The target is a thioesterase from Xanthomonadales, possibly one domain of a larger protein. Its binding site combines a stretch of strand with a neighbouring helix and nearby loops.

Target sequence: MPVRWRDLDAFNHVNNSKYLSYLEEARLHWMLTVPGMGMDDHVAPVVAAAQLNYRRPITWPSEVVIELFVERLGNTSLTVGHRIVDAKDPQALYCDGHVIMVWIDRESGAAAPLPRPVRDACRAQ

The starting design is a 76-residue minibinder: SPLLGRIYFDPNDPDGPYPVPSTPEGERLFRAFMRQLRRLDRSGLSAAEKARIRARIARRYRRRMRRVIERARRAQ

Co-folded model of the target and the binder:
């Protein structure tokens, strides 16, 4: 998702709330690459918590790379760590942190084990 | 920590974002893509010309990277 004009604050910086949108896009894109994803329609991921550390503001127009990695793999949860860096200078860190994703049974609303494809993708890395 | 993936965002490209697979081939393609973009940025070409060339570079990168991802999926 490109950084857009309406994403900027008064100082021509990316609005802090938009970091969450960028991170969500990255997670969705990653999940679409997981073999076998979506074969179990009875469970869905939700974000239970997020921590963001705003290291430097992203100024417009800036190209960024978002890196996602496994911080913790649980039975029903996955902690996805993230880093947002400048695409032309990987040492320029804009944001880091994590989100905690929990898989929920759509019918009962209870936490459910991670789908096998997700667990396999996290182990193969 | 194991890397799940990398995603490249370009604020001026409506076709993005672009995945960057962690395979050696994917890494090489991404590095080449970034070198081409940096070279273009430093050129004396007009903004319109840079935009056209950038779009061509990005389409080629996207096409090549899609093939890398598809090959990786079939190997599983």
């Amino acid at each position: 998702m490109p950084v857009r004009w309406r994403d900027l604050d008064a100082f021509n910086h990316v609005n802090n709330s938009k970091y969450l949108s960028y991170l969500e896009e990255a997670r969705l894109h990653w999940m679409l690459t997981v073999p076998g994803m979506g074969m179990d329609d009875h469970v869905a991921p939700v974000v239970a918590a997020a921590q963001l550390n705003y290291r430097r503001p992203i100024t417009w127009p800036s190209e960024v790379v978002i890196e996602l990695f496994v911080e913790r793999l649980g039975n029903t949860s996955l902690t996805v760590g993230h880093r947002i860096v400048d695409a032309k200078d990987p040492q320029a860190l804009y944001c880091d942190g994590h989100v905690i994703m929990v898989w929920i049974d759509r019918e009962s609303g209870a936490a459910a084990p991670l789908p096998r494809p997700v667990r396999d993708a996290c182990r193969a890395q | 920590s194991p890397l799940l993936g990398r995603i490249y965002f370009d604020p001026n490209d409506p076709d993005g974002p672009y995945p960057v697979p962690s395979t050696p081939e994917g890494e090489r393609l991404f590095r080449a893509f970034m070198r081409q973009l940096r070279r273009l940025d430093r050129s004396g070409l007009s903004a319109a010309e840079k935009a056209r060339i950038r779009a061509r570079i990005a389409r080629r990168y996207r096409r090549r990277m899609r093939r890398v991802i598809e090959r990786a999926r079939r190997a599983q």

The binder lays its own strand along the site, making backbone hydrogen bonds to the target's Val64, Ile66, Leu68 and Val70. All structures here are computed, and each change in binding reflects a model's assessment of the interface, not a measurement.

What does L4K+P11E do to the starting design? It ranks far worse, with no reliable pose. The binder's Leu4 sits among the target's Trp30, Leu68, Phe69, Val70, Val80 and Cys122, while Pro11 touches the target around Ser62. Burying lysine's charge in that hydrophobic pocket is probably costly, though this pair cannot separate the two effects.

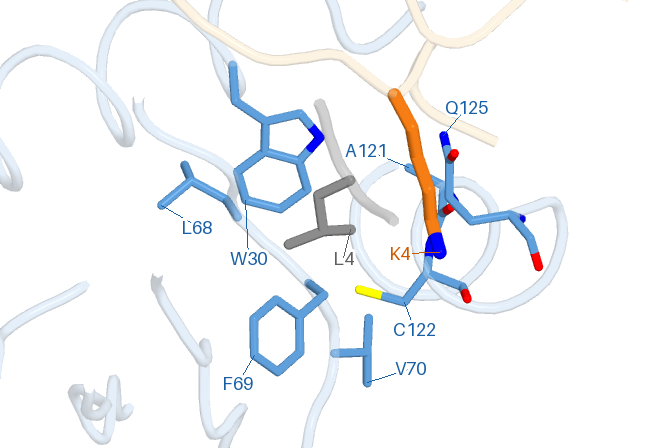
L4K near the target's Trp30, Leu68 and Phe69, with the variant laid onto the earlier pose, the old side chain gray, the new orange and target residues blue. Here and below, any dashes link polar atoms that lie close in one sampled model; some don't hold up in repeat predictions, and the text doesn't count them.

How does M34R, in the binder's first helix, compare? It far outperforms the start in silico and becomes the current lead. Methionine rests against the target's Ala87; arginine keeps that contact and adds a salt bridge to the target's Glu63, a plausible source of the gain. Elsewhere, the binder's Arg6 gains a bridge to the target's Glu67, while its Asp41 and Arg54 lose theirs.

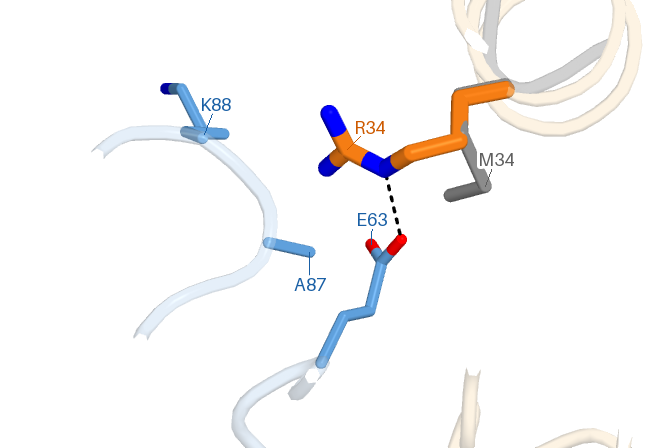
M34R with the target's Glu63, Ala87 and Lys88, the old binder laid onto the new pose.

What about L3Y+L4K? This candidate ranks far worse than the current lead and cannot be placed with confidence. The binder's loop residue Leu3 only grazes the target, so suspicion again falls on replacing the well-packed Leu4, although lysine is never tested alone.

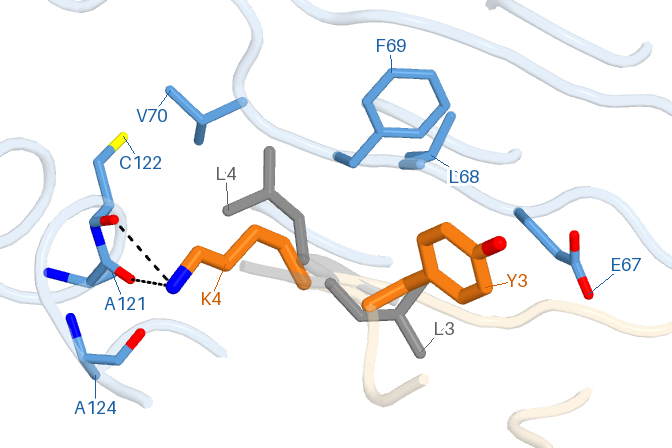
L3Y+L4K with the target's Glu67 to Val70 and Cys122.

How does F9I+N12F fare? It is predicted to weaken binding greatly, and no dependable pose emerges. The binder's Phe9 reaches from the strand to the target's Tyr22, Glu25 and Ile66, whereas loop residue Asn12 hardly meets the target's Pro61. Shorter, branched isoleucine may fill the ring's space poorly, but the new phenylalanine could also be responsible.

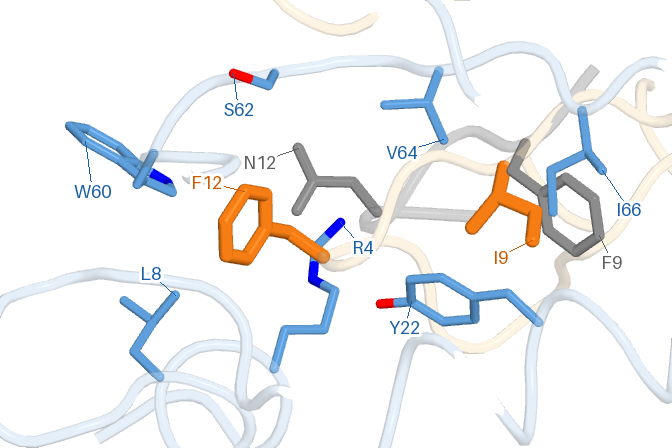
F9I+N12F with the target's Tyr22, Trp60, Val64 and Ile66.

What happens with D10Y? The candidate ranks far worse, its placement uncertain. The binder's Asp10 lies on the strand against the target's Glu63, so the substitution removes a like-charge pairing. The contacts do not explain the loss; perhaps tyrosine is too bulky here.

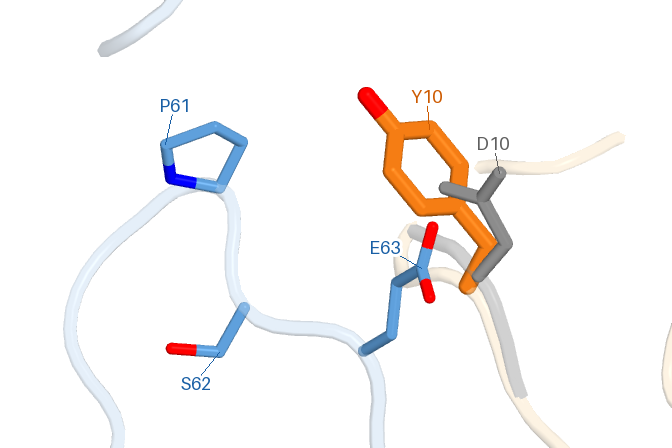
D10Y beside the target's Pro61, Ser62 and Glu63.

Where does P11V+P19Y land? It underperforms badly in silico, without a trustworthy pose. In the binder's loop, Pro11 leans on the target's Trp60, Pro61 and Ser62, and Pro19 on its His29. Prolines restrict the backbone, so replacing both may loosen the loop, but neither substitution can be singled out.

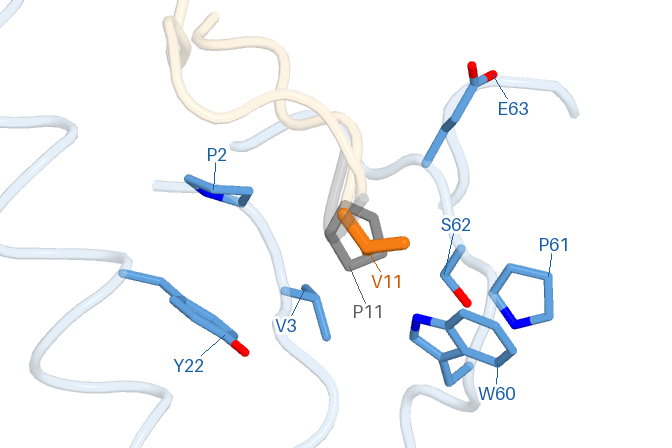
P11V near the target's Trp60, Pro61 and Ser62.

What comes of V20I? It is predicted to destabilize the complex. The binder's loop residue Val20 has no consistent target contact, and the longer isoleucine reaches the target's Val65. However, the binder's Tyr8 and Phe30 lose that same valine, and Arg6 loses its salt bridge. The new contact appears to displace more useful ones.

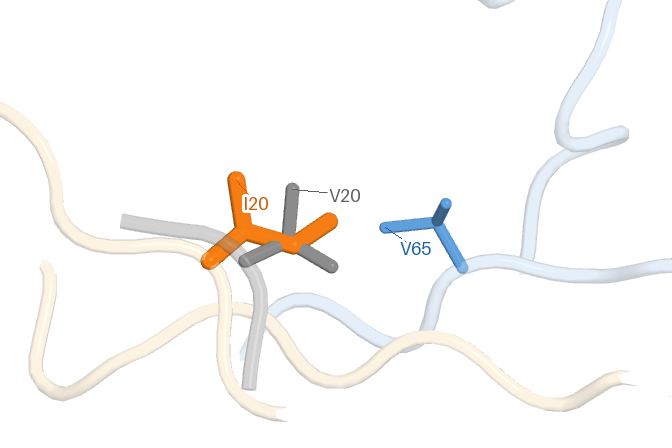
V20I beside the target's Val65.

And P2Q+P11E? This pair is predicted to strengthen binding and becomes the current lead, keeping Arg34. The binder's Gln2 holds the target's Val70 much as proline does. Glu11 gives up packing against the target's Trp60 and Pro61 but forms a salt bridge with its Lys18 and a backbone hydrogen bond with its Ser62, a bond proline cannot donate. These contacts suggest Glu11 drives the gain, though it is not isolated. They also point further toward L4K as the trouble in the first candidate.

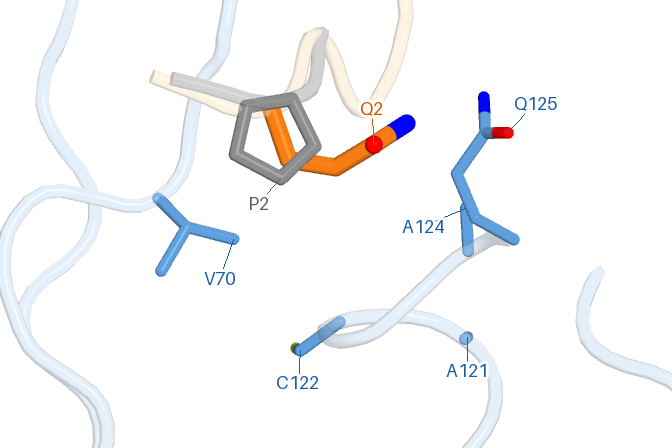
P2Q near the target's Val70, Cys122 and Gln125.

What is the effect of G5A? The ranking is essentially unchanged, so the binder keeps Gly5. Both residues make the strand's backbone bond to the target's Leu68. Alanine adds a contact with the target's Trp30, while the binder's Ser1 loses the target's Phe69. A methyl group seems to fit without a net benefit.

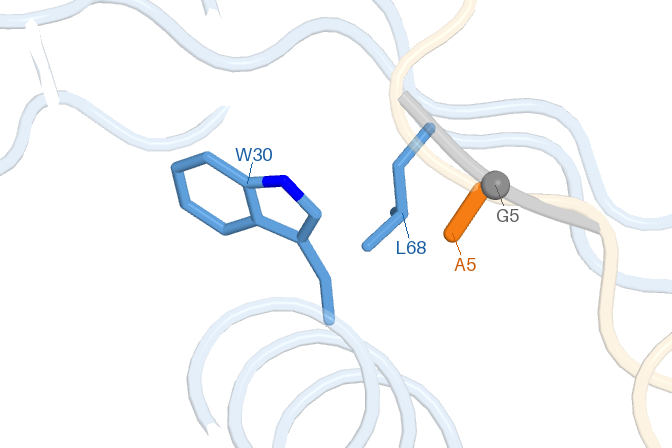
G5A with the target's Trp30 and Leu68.

How does the complex respond to L3Q+F9E? It is predicted to be strongly destabilized. The binder's position 3 stays peripheral. Glu9 retains the backbone bond to the target's Val64 and still touches its Tyr22 and Ile66, but loses Ala26 and puts a negative charge near Glu25. Repulsion and poorer packing are the likely causes.

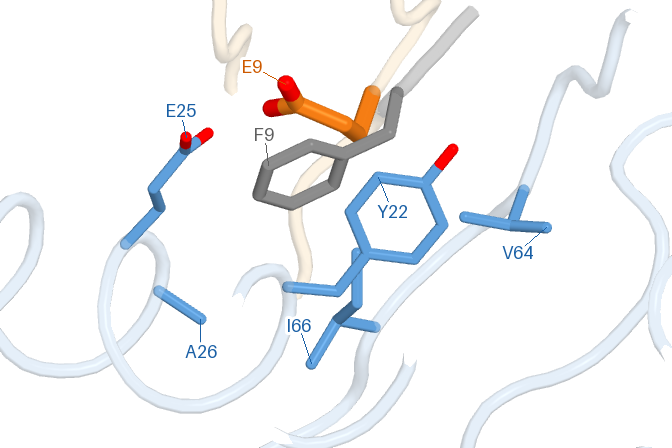
F9E among the target's Tyr22, Glu25, Ala26 and Ile66.

What follows from P17L+R73Y? The candidate ranks far worse, and its pose is unresolved. The binder's loop residue Pro17 touches the target's Glu25, and Arg73, in the second helix, touches the target's Pro35. These modest contacts do not reveal which substitution matters.

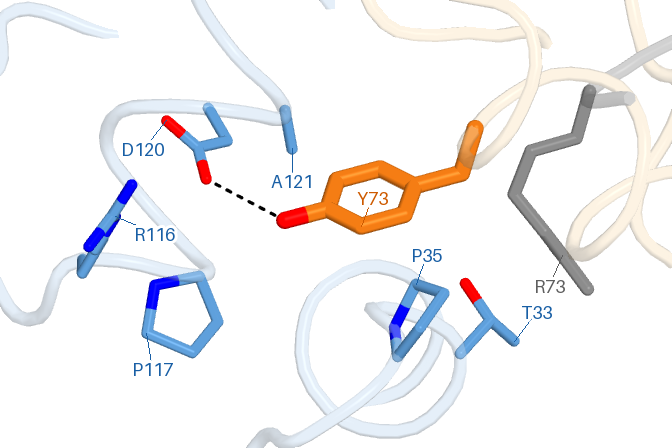
R73Y near the target's Thr33, Pro35 and Asp120.

How does D10H perform? It ranks about level with the current lead and is not kept. The binder's His10 still lies against the target's Glu63, without aspartate's like charge. Together with D10Y, this suggests that relieving the repulsion offers little, and that the smaller ring is more easily accommodated.

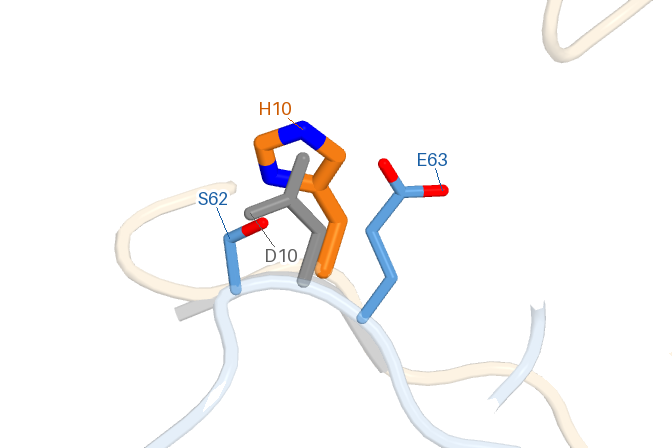
D10H beside the target's Ser62 and Glu63.

What does E11Y+Q76D bring? Binding is predicted to weaken sharply. The binder's Tyr11 keeps the backbone bond to the target's Ser62 and packs against its Val3, Tyr22 and Trp60, but the Lys18 salt bridge disappears. The binder's terminal position 76 remains marginal. Added packing may be a poor exchange for glutamate's charge, though Asp76 could contribute.

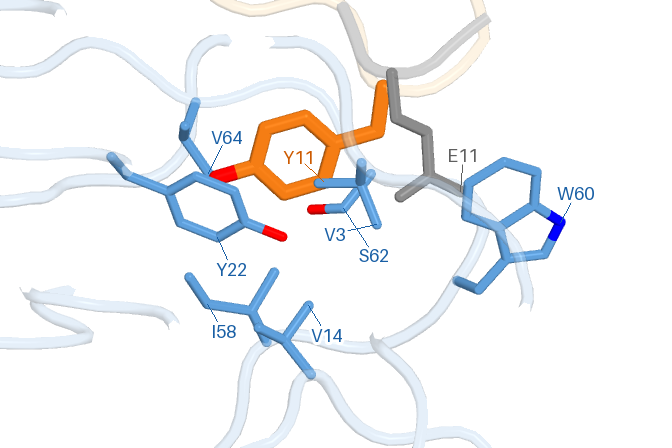
E11Y among the target's Val3, Tyr22, Trp60 and Ser62.

Where does L3H+F9Y stand? It underperforms the current lead in silico. The binder's His3 only brushes the target. Tyr9 keeps much of phenylalanine's packing and adds hydrogen bonds to the backbone of the target's Tyr22 and Ala26. Those bonds may not repay the cost of burying a hydroxyl, although histidine's share is unknown.

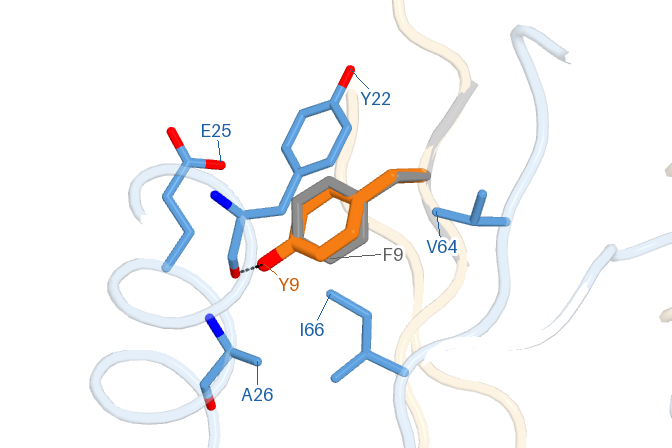
F9Y with the target's Tyr22, Glu25, Ala26 and Ile66.

What does I7Y change? It ranks better and becomes the current lead. The binder's Ile7 points from the strand toward the target's helix, touching Ala26 and His29. Tyrosine keeps these contacts and the backbone bond to the target's Ile66, while also packing against Trp30 and hydrogen bonding to its backbone. The longer ring probably fills available space while finding a partner for its hydroxyl.

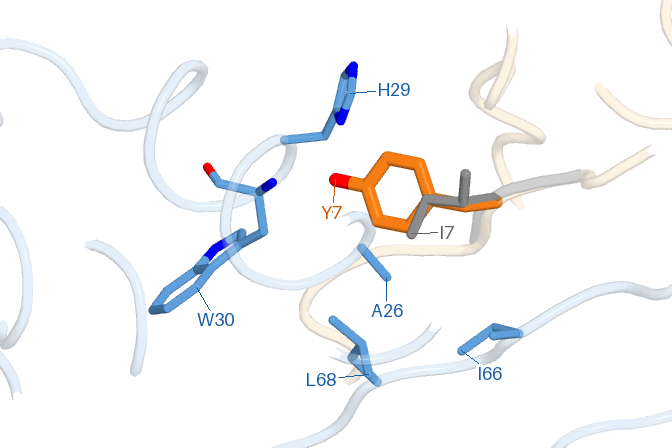
I7Y with the target's Ala26, His29 and Trp30.

How does Y7D+R73Y compare? It ranks far worse, with no credible pose. Aspartate replaces the binder's well-packed Tyr7 with a short, charged group that probably cannot fill its place against the target's helix. The binder's Arg73 barely reaches the target's Thr33 here, but R73Y also appears in an earlier losing pair, so the cause remains open.

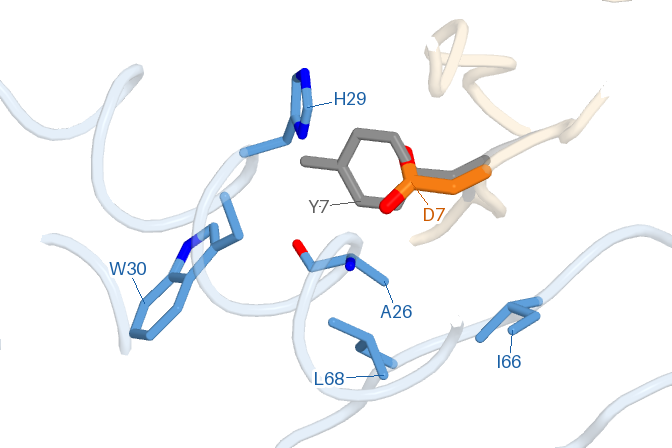
Y7D near the target's Ala26, His29 and Trp30, with the variant laid onto the earlier pose.

The best design overall carries P2Q+I7Y+P11E+M34R. It ranks far better than the start, and its interface is predicted with confidence.

Final sequence: SQLLGRYYFDENDPDGPYPVPSTPEGERLFRAFRRQLRRLDRSGLSAAEKARIRARIARRYRRRMRRVIERARRAQ

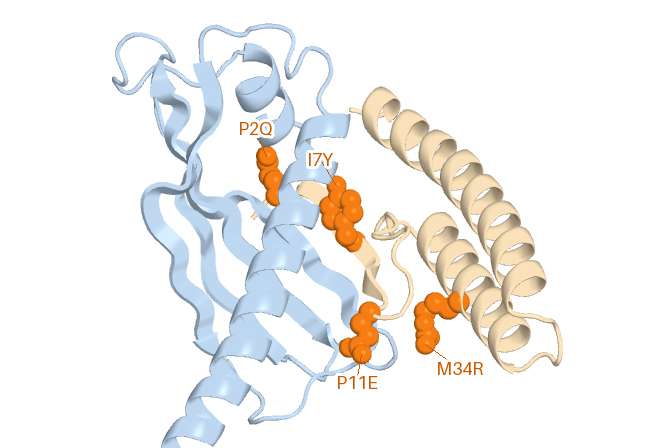
The whole final complex, with the target pale blue, the binder pale orange and side chains that differ from the start as orange spheres.

The predictions favor a binder strand paired with the target's backbone from Val64 to Val70. Along it, they favor leucine at binder position 4 for the hydrophobic pocket, tyrosine at 7 against the target's His29 and Trp30, and phenylalanine at 9 between the target's Tyr22 and Ile66. Arginine at binder position 34 suits the target's Glu63, which the binder's Arg38 also bridges in the final model. Glutamate is favored at position 11, where its modelled partner shifts from the target's Lys18 to a hydrogen bond with Trp60.

The predictions argue against tyrosine at binder position 10 and isoleucine at 20. Less directly, since the evidence comes from paired substitutions, they discourage charge at 4, 7 or 9, other replacements for Phe9, and hydrophobic residues at 11. Extra contacts are not enough on their own: the favored side chains match their surroundings while preserving the packing along the strand.